Biochemist: The target is a Myb-like domain-containing protein from Chlamydomonadales, possibly just one domain of it: MLNHDGSINQDFFKPKRIVVLQPRSKWGPQQREALYKGLEVHGVGKWREIAADFLRGGKWDDTAVRMHAARLIGSQNLARYVGWKGDKATVEAEYAKNKAIGETTGCWKGGMLVDDCNGTLRKYLQAQGITQAAAR

The starting design is a 69-residue minibinder: SEEEEEEDEEDEEDFAAFWKLFERTFRRFMRILEENGVDVEDEEELEEYFEELIEMVRRERRERRRRRQ

Where do they meet?

Structural biologist: Two binder helices lie around the target's helical stretch from D62 to R71, with the first also reaching loops near target G45, Q76 and M112. All structures and shifts in binding here are computed, with no measurement to confirm them. Each candidate modifies the working design, the best so far.

Biochemist: In the binder's first helix, F18 touches target R66 and M67, and F26 touches target K109, M112 and V114. Binder E52 has no steady partner. Tell me what F18Y/F26M/E52Q does to affinity.

Structural biologist: Lowers it sharply, in the prediction. The binder shifts: Y18 keeps only target R66, M26 meets Q76 and M112, and Q52 finds F12. Binder F15 also loses target L78 and A79, so poorer hydrophobic packing is a plausible cause.

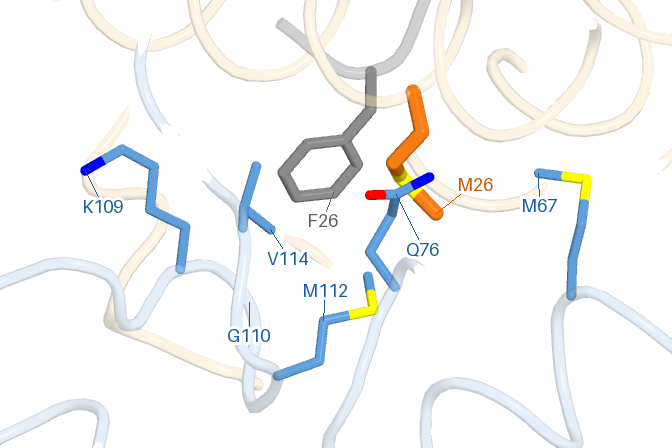
F26M near target K109, M112 and V114, with the old side chain gray, the new one orange and target residues blue. Dashes in these pictures mark polar contacts in a single prediction; the text counts only contacts that most of the models share.

Biochemist: In the second helix, E48 is free, L53 rests on target M67, and R61 bonds with target D62 and T63. What's E48M/L53F/R61Y likely to do to binding?

Structural biologist: Likely diminish it greatly. No reliable complex emerges. Tyrosine cannot replace arginine's salt bridge, and phenylalanine may crowd target M67.

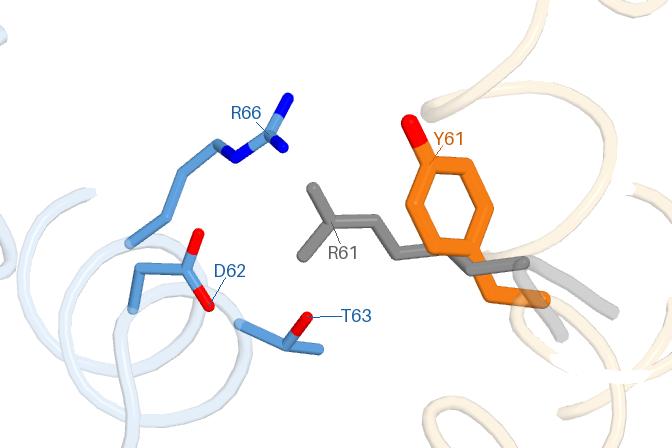
R61Y beside target D62, T63 and R66.

Biochemist: Binder W19 lies against target R66 and the Q76 to A79 loop, F50 contacts target M67, H68 and R71, and E51 only grazes the surface. Real talk, is W19G/F50Y/E51D bad news for binding?

Structural biologist: No, predicted binding is about the same, so the working design stays. G19 keeps just the backbone hydrogen bond to target Q76, while Y50 bonds to the target's M67 backbone and reaches M112. D51 remains marginal. Gains, including binder R27 bonding to target D115, may offset the missing tryptophan.

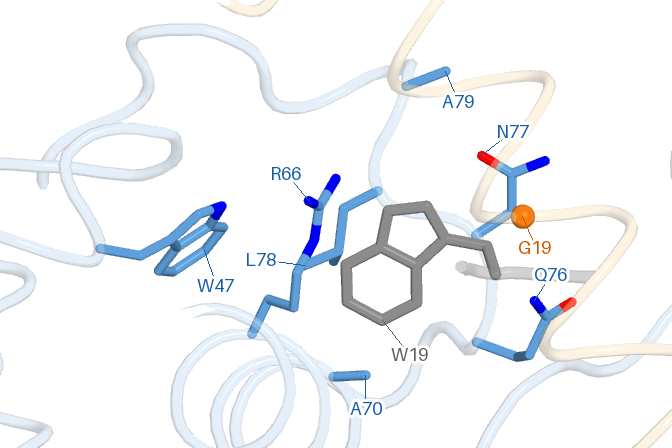
W19G beside target R66, Q76, N77, L78 and A79.

Biochemist: Binder F18 sits on target R66 and M67, E23 brushes target Q76 and D115, and R59 has no lasting contact. Tell me what F18I/E23A/R59A does to affinity.

Structural biologist: Lowers predicted affinity a lot. I18 misses target M67, and binder F15 again loses L78 and A79. Isoleucine may lack the ring's reach, though the alanines could contribute.

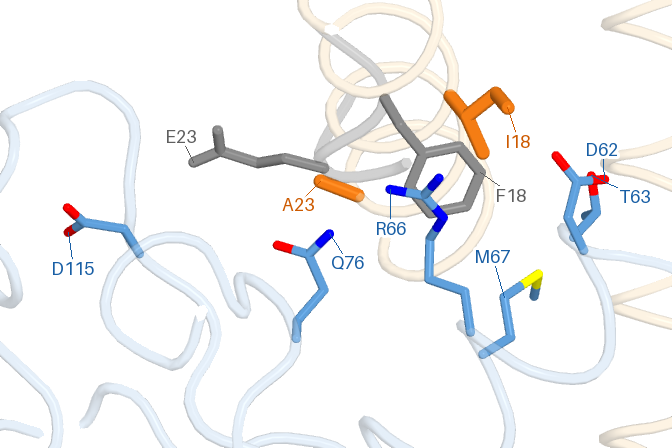
F18I/E23A with target R66, M67, Q76 and D115.

Biochemist: Binder F18 and F50 both touch target M67, and E47 forms a salt bridge with target R71. What's F18Y/E47P/F50Y likely to do to binding?

Structural biologist: Likely weaken it severely, with no dependable placement. Proline removes the charge and probably distorts the second helix, but Y18 is also suspect.

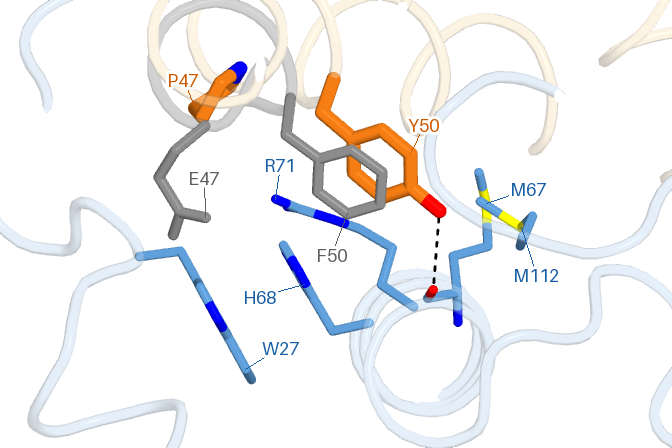
F50Y and E47P with target M67, H68 and R71.

Biochemist: Binder E43 hydrogen-bonds to target Y95 and touches G111, E47 pairs with target R71, and F29 has no steady partner. Is F29W/E43I/E47Y bad news for binding?

Structural biologist: Yes, predicted binding suffers badly. The new contacts are uncertain, but replacing both acids probably sacrifices their polar interactions.

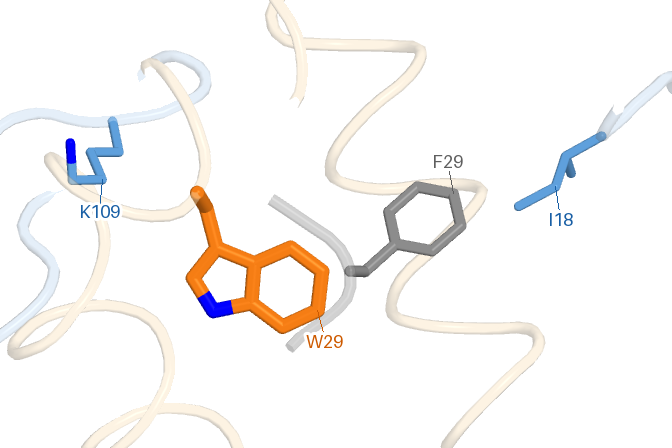
F29W overlaid on the working design's pose, with target I18 and K109.

Biochemist: Binder F26 covers the patch around target M112, while I54 touches target A64, M67 and H68, and V57 touches T63 and M67. Tell me what F26D/I54W/V57L does to affinity.

Structural biologist: Lowers it steeply in the model, leaving no convincing arrangement. Aspartate brings charge to a greasy patch, and the two larger side chains may overfill the space around target M67.

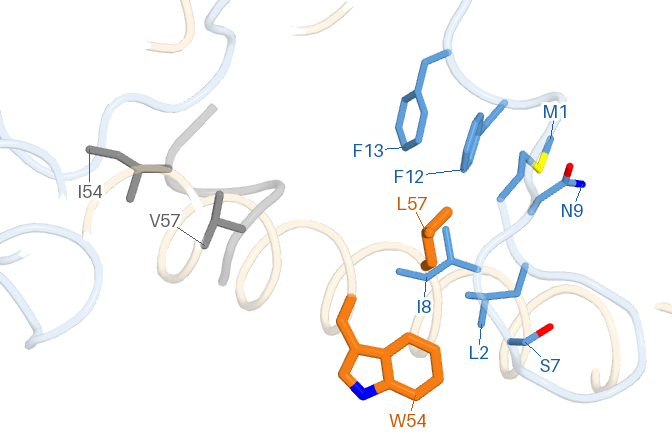
I54W/V57L overlaid on the working design's pose, with target I8, F12 and F13.

Biochemist: Binder E23 skims target Q76 and D115, L46 rests on target G110, and F50 lies against M67, H68 and R71. What's E23Q/L46V/F50Y likely to do to binding?

Structural biologist: Likely enhance it, and this becomes the working design. Y50 keeps the ring's packing and adds a hydrogen bond to the target's M67 backbone. Q23 and V46 make only glancing contact, and binder W19 loses some contacts as the pose shifts. The new bond may help, but no change is isolated.

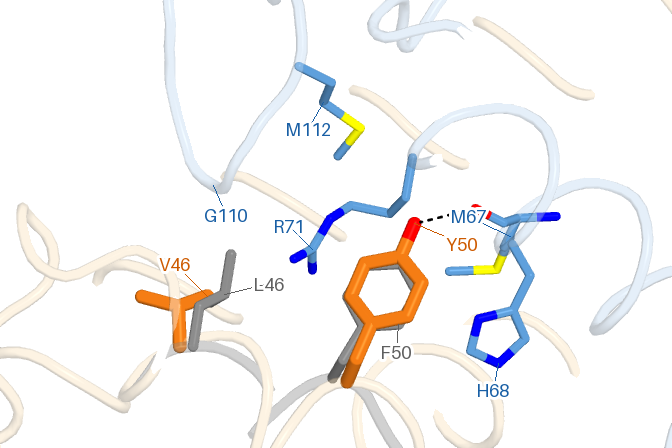
F50Y and L46V with target M67, H68, R71 and G110.

Biochemist: Binder F18 now touches target T63, R66 and M67, F26 keeps its patch, and E51 touches target S25 and bonds to H68. Real talk, is F18I/F26M/E51K bad news?

Structural biologist: Yes, expected binding falls a long way, and no trustworthy pose remains. Losing two aromatic rings and reversing a charge could each contribute.

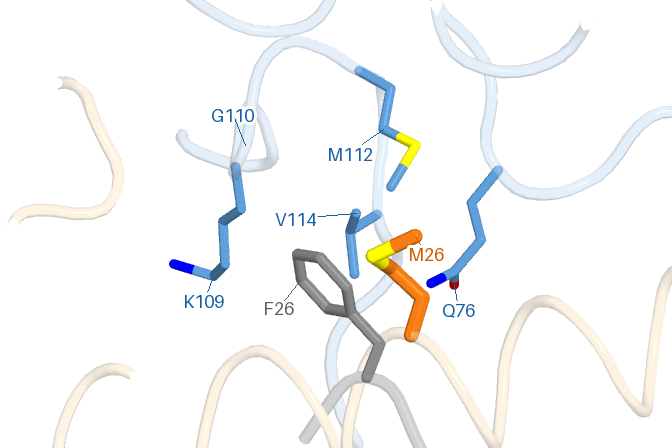
F26M overlaid on the working design's pose, with target K109, M112 and V114.

Biochemist: Take binder F18 and E51 again, plus F22, which contacts target M67, Q76 and M112. Tell me what F18D/F22M/E51L does to affinity.

Structural biologist: Lowers computed affinity greatly. In a shifted pose, D18 hardly reaches target R66 despite their opposite charges. M22 meets target R66 and M67, and L51 trades the H68 bond for target L21 and P23. These contacts apparently cannot replace the aromatic packing.

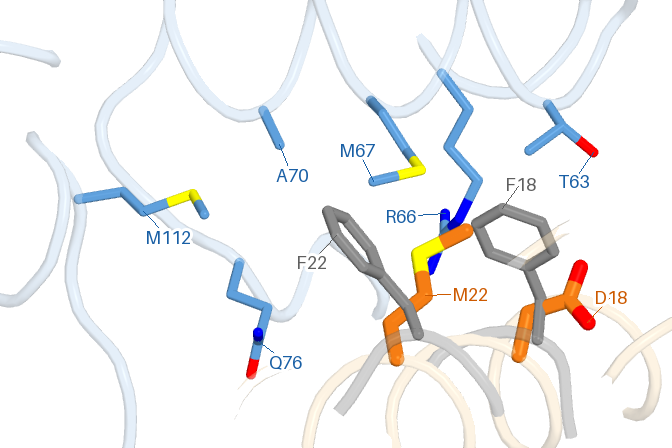
F22M and F18D with target R66, M67, Q76 and M112.

Biochemist: Binder A17 has no steady partner, W19 now leans on target Q76 and N77, and E47 pairs with target R71. What's A17I/W19G/E47D likely to do to binding?

Structural biologist: Likely enhance it, so all three carry forward. I17 stays free, D47 keeps the salt bridge, and G19 makes a backbone hydrogen bond to target Q76. The binder shifts, with Q23 bonding to the target backbone at D115, and R27 at D115 and D116. Removing the bulky indole may let the first helix settle, although the earlier candidate containing G19 only broke even.

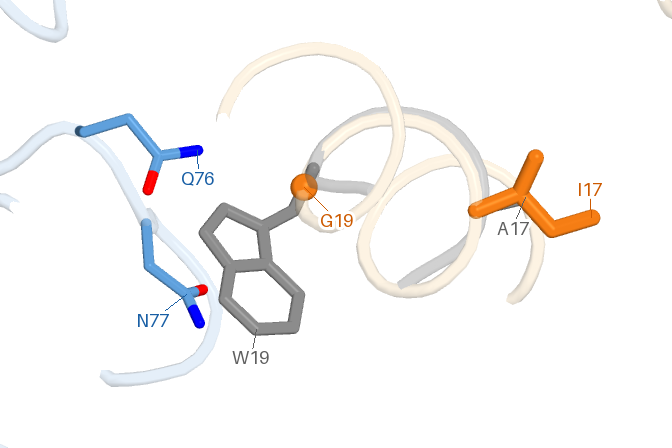
W19G and A17I with target Q76 and N77.

Biochemist: Binder Q23 and Y50 bond to the target backbone at D115 and M67, while V46 grazes target G110. Is the reversion Q23E/V46L/Y50F bad news for binding?

Structural biologist: Yes, predicted binding suffers. The pose moves and both hydrogen bonds vanish, while L46 still only grazes target G110. Phenylalanine lacks the hydroxyl, and charged glutamate cannot donate a hydrogen bond as glutamine does, which may explain the decline.

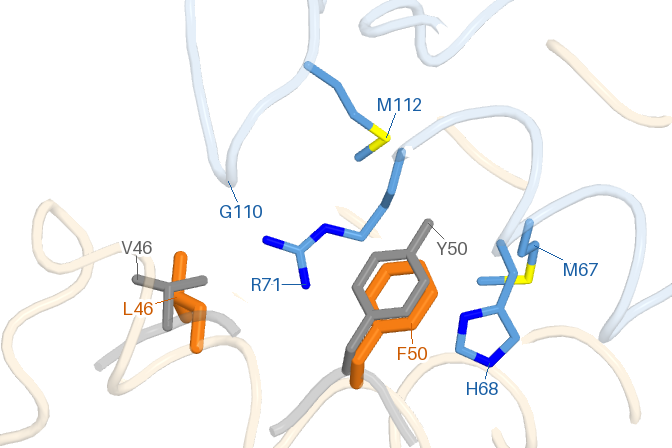
Y50F and V46L with target M67, R71, G110 and M112.

Biochemist: Binder F18 holds target T63, R66 and M67, N36 is unengaged, and E43 now bonds to target W108 and touches G111. Tell me what F18Y/N36L/E43F does to affinity.

Structural biologist: Lowers it heavily, by prediction, with no credible docking. F43 cannot keep that hydrogen bond, and the hydroxyl of Y18 may fit poorly. Every candidate replacing F18 has fared badly, though always with other changes aboard.

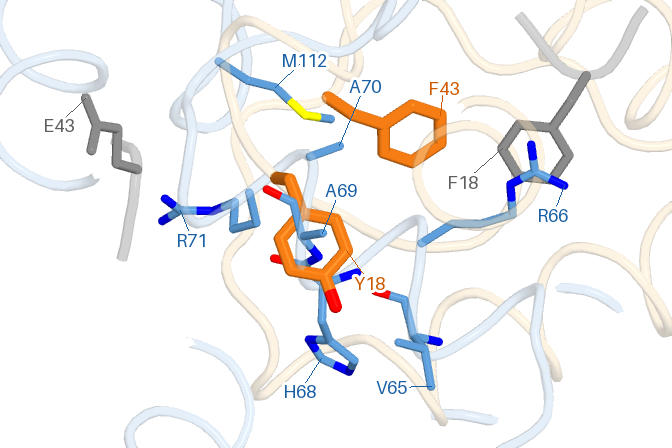
E43F and F18Y overlaid on the working design's pose, with target R66, H68, R71 and M112.

Biochemist: Binder Y49 has no stable contact, Y50 bonds to target M67, and E52 brushes target L21. What's Y49H/Y50F/E52Q likely to do to binding?

Structural biologist: Likely very little, and the working design stays. H49 remains free, F50 loses the bond and target M112, and Q52 settles against target V19 and L21. Either that packing compensates, or the hydroxyl matters little and the earlier reversion owed more to position 23 or 46.

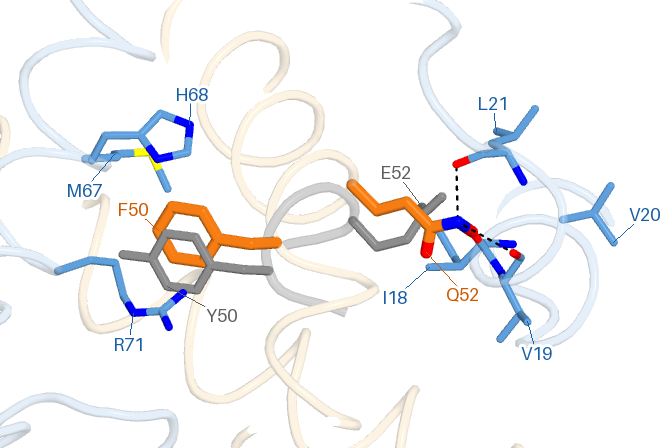
Y50F/E52Q with target V19, L21, M67, H68 and R71.

Biochemist: Binder I32 touches target F13, E51 bonds to target H68, and E52 skims L21. Real talk, is I32V/E51K/E52K bad news?

Structural biologist: Yes, modelled binding is far weaker, and the binder's position is unresolved. Two charge reversals may be unwelcome near target H68 and R71, and valine offers F13 less surface.

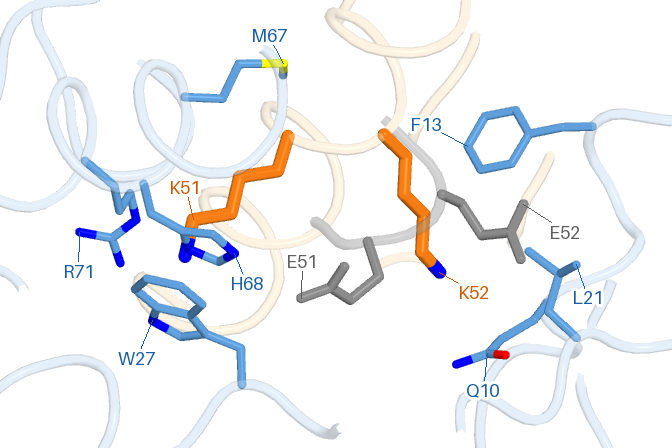
E51K/E52K overlaid on the working design's pose, with target L21, W27, H68 and R71.

Biochemist: Binder E7 and D11 only just reach target R48 and G45, respectively, and Y49 has no steady partner. Tell me what E7Q/D11E/Y49V does to affinity.

Structural biologist: Lowers predicted affinity sharply, with no reliable complex. The contacts don't explain this. Valine's poor fit in helices is one possibility.

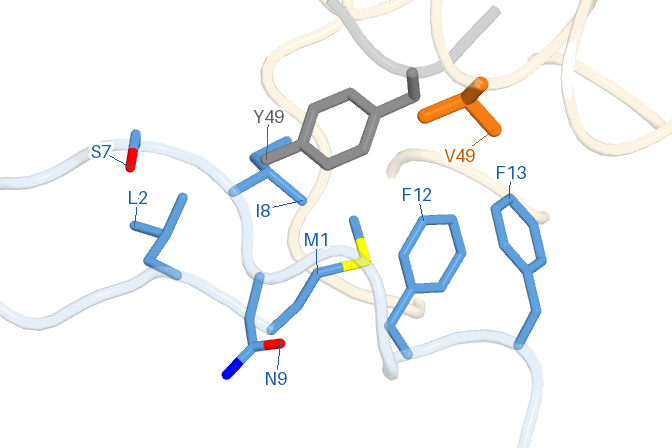
Y49V overlaid on the working design's pose, with target I8, F12 and F13.

Biochemist: Which design comes out best overall?

Structural biologist: The one carrying A17I/W19G/E23Q/L46V/E47D/F50Y, with a confidently modelled interface and far better predicted binding than the start: SEEEEEEDEEDEEDFAIFGKLFQRTFRRFMRILEENGVDVEDEEEVDEYYEELIEMVRRERRERRRRRQ

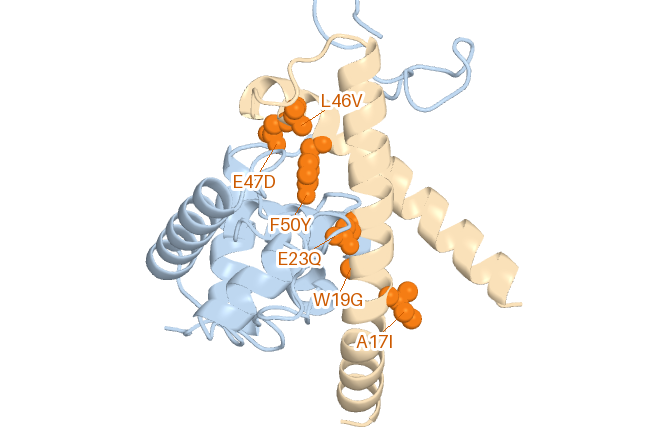
The final complex, with the target pale blue, the binder pale orange and side chains that differ from the start as orange spheres.

Biochemist: So what does this target want from a binder?

Structural biologist: The predictions favor a hydrophobic core around target M67: phenylalanines at binder 18 and 22, an aromatic ring at 50, and aliphatic L53, I54 and V57. Binder F15 and F26 extend that packing toward target W47 and M112, while position 19 can be as small as glycine.

Around the core, they favor hydrogen-bond donors at binder 23 and 27 for the backbone of the target's D115 loop. Binder acids at 8, 14 and 47 pair with target K46, R66 and R71, and binder R58 and R61 with target D61 and D62. Binder E43 and E51 bond to target W108 and H68.

Since the changes come in groups, the warnings are inferences. Avoid replacing F18, putting charge or extra bulk into the core, introducing proline into the second helix, or turning its acids at 51 and 52 into lysines. Even residues with little target contact are not automatically safe to change.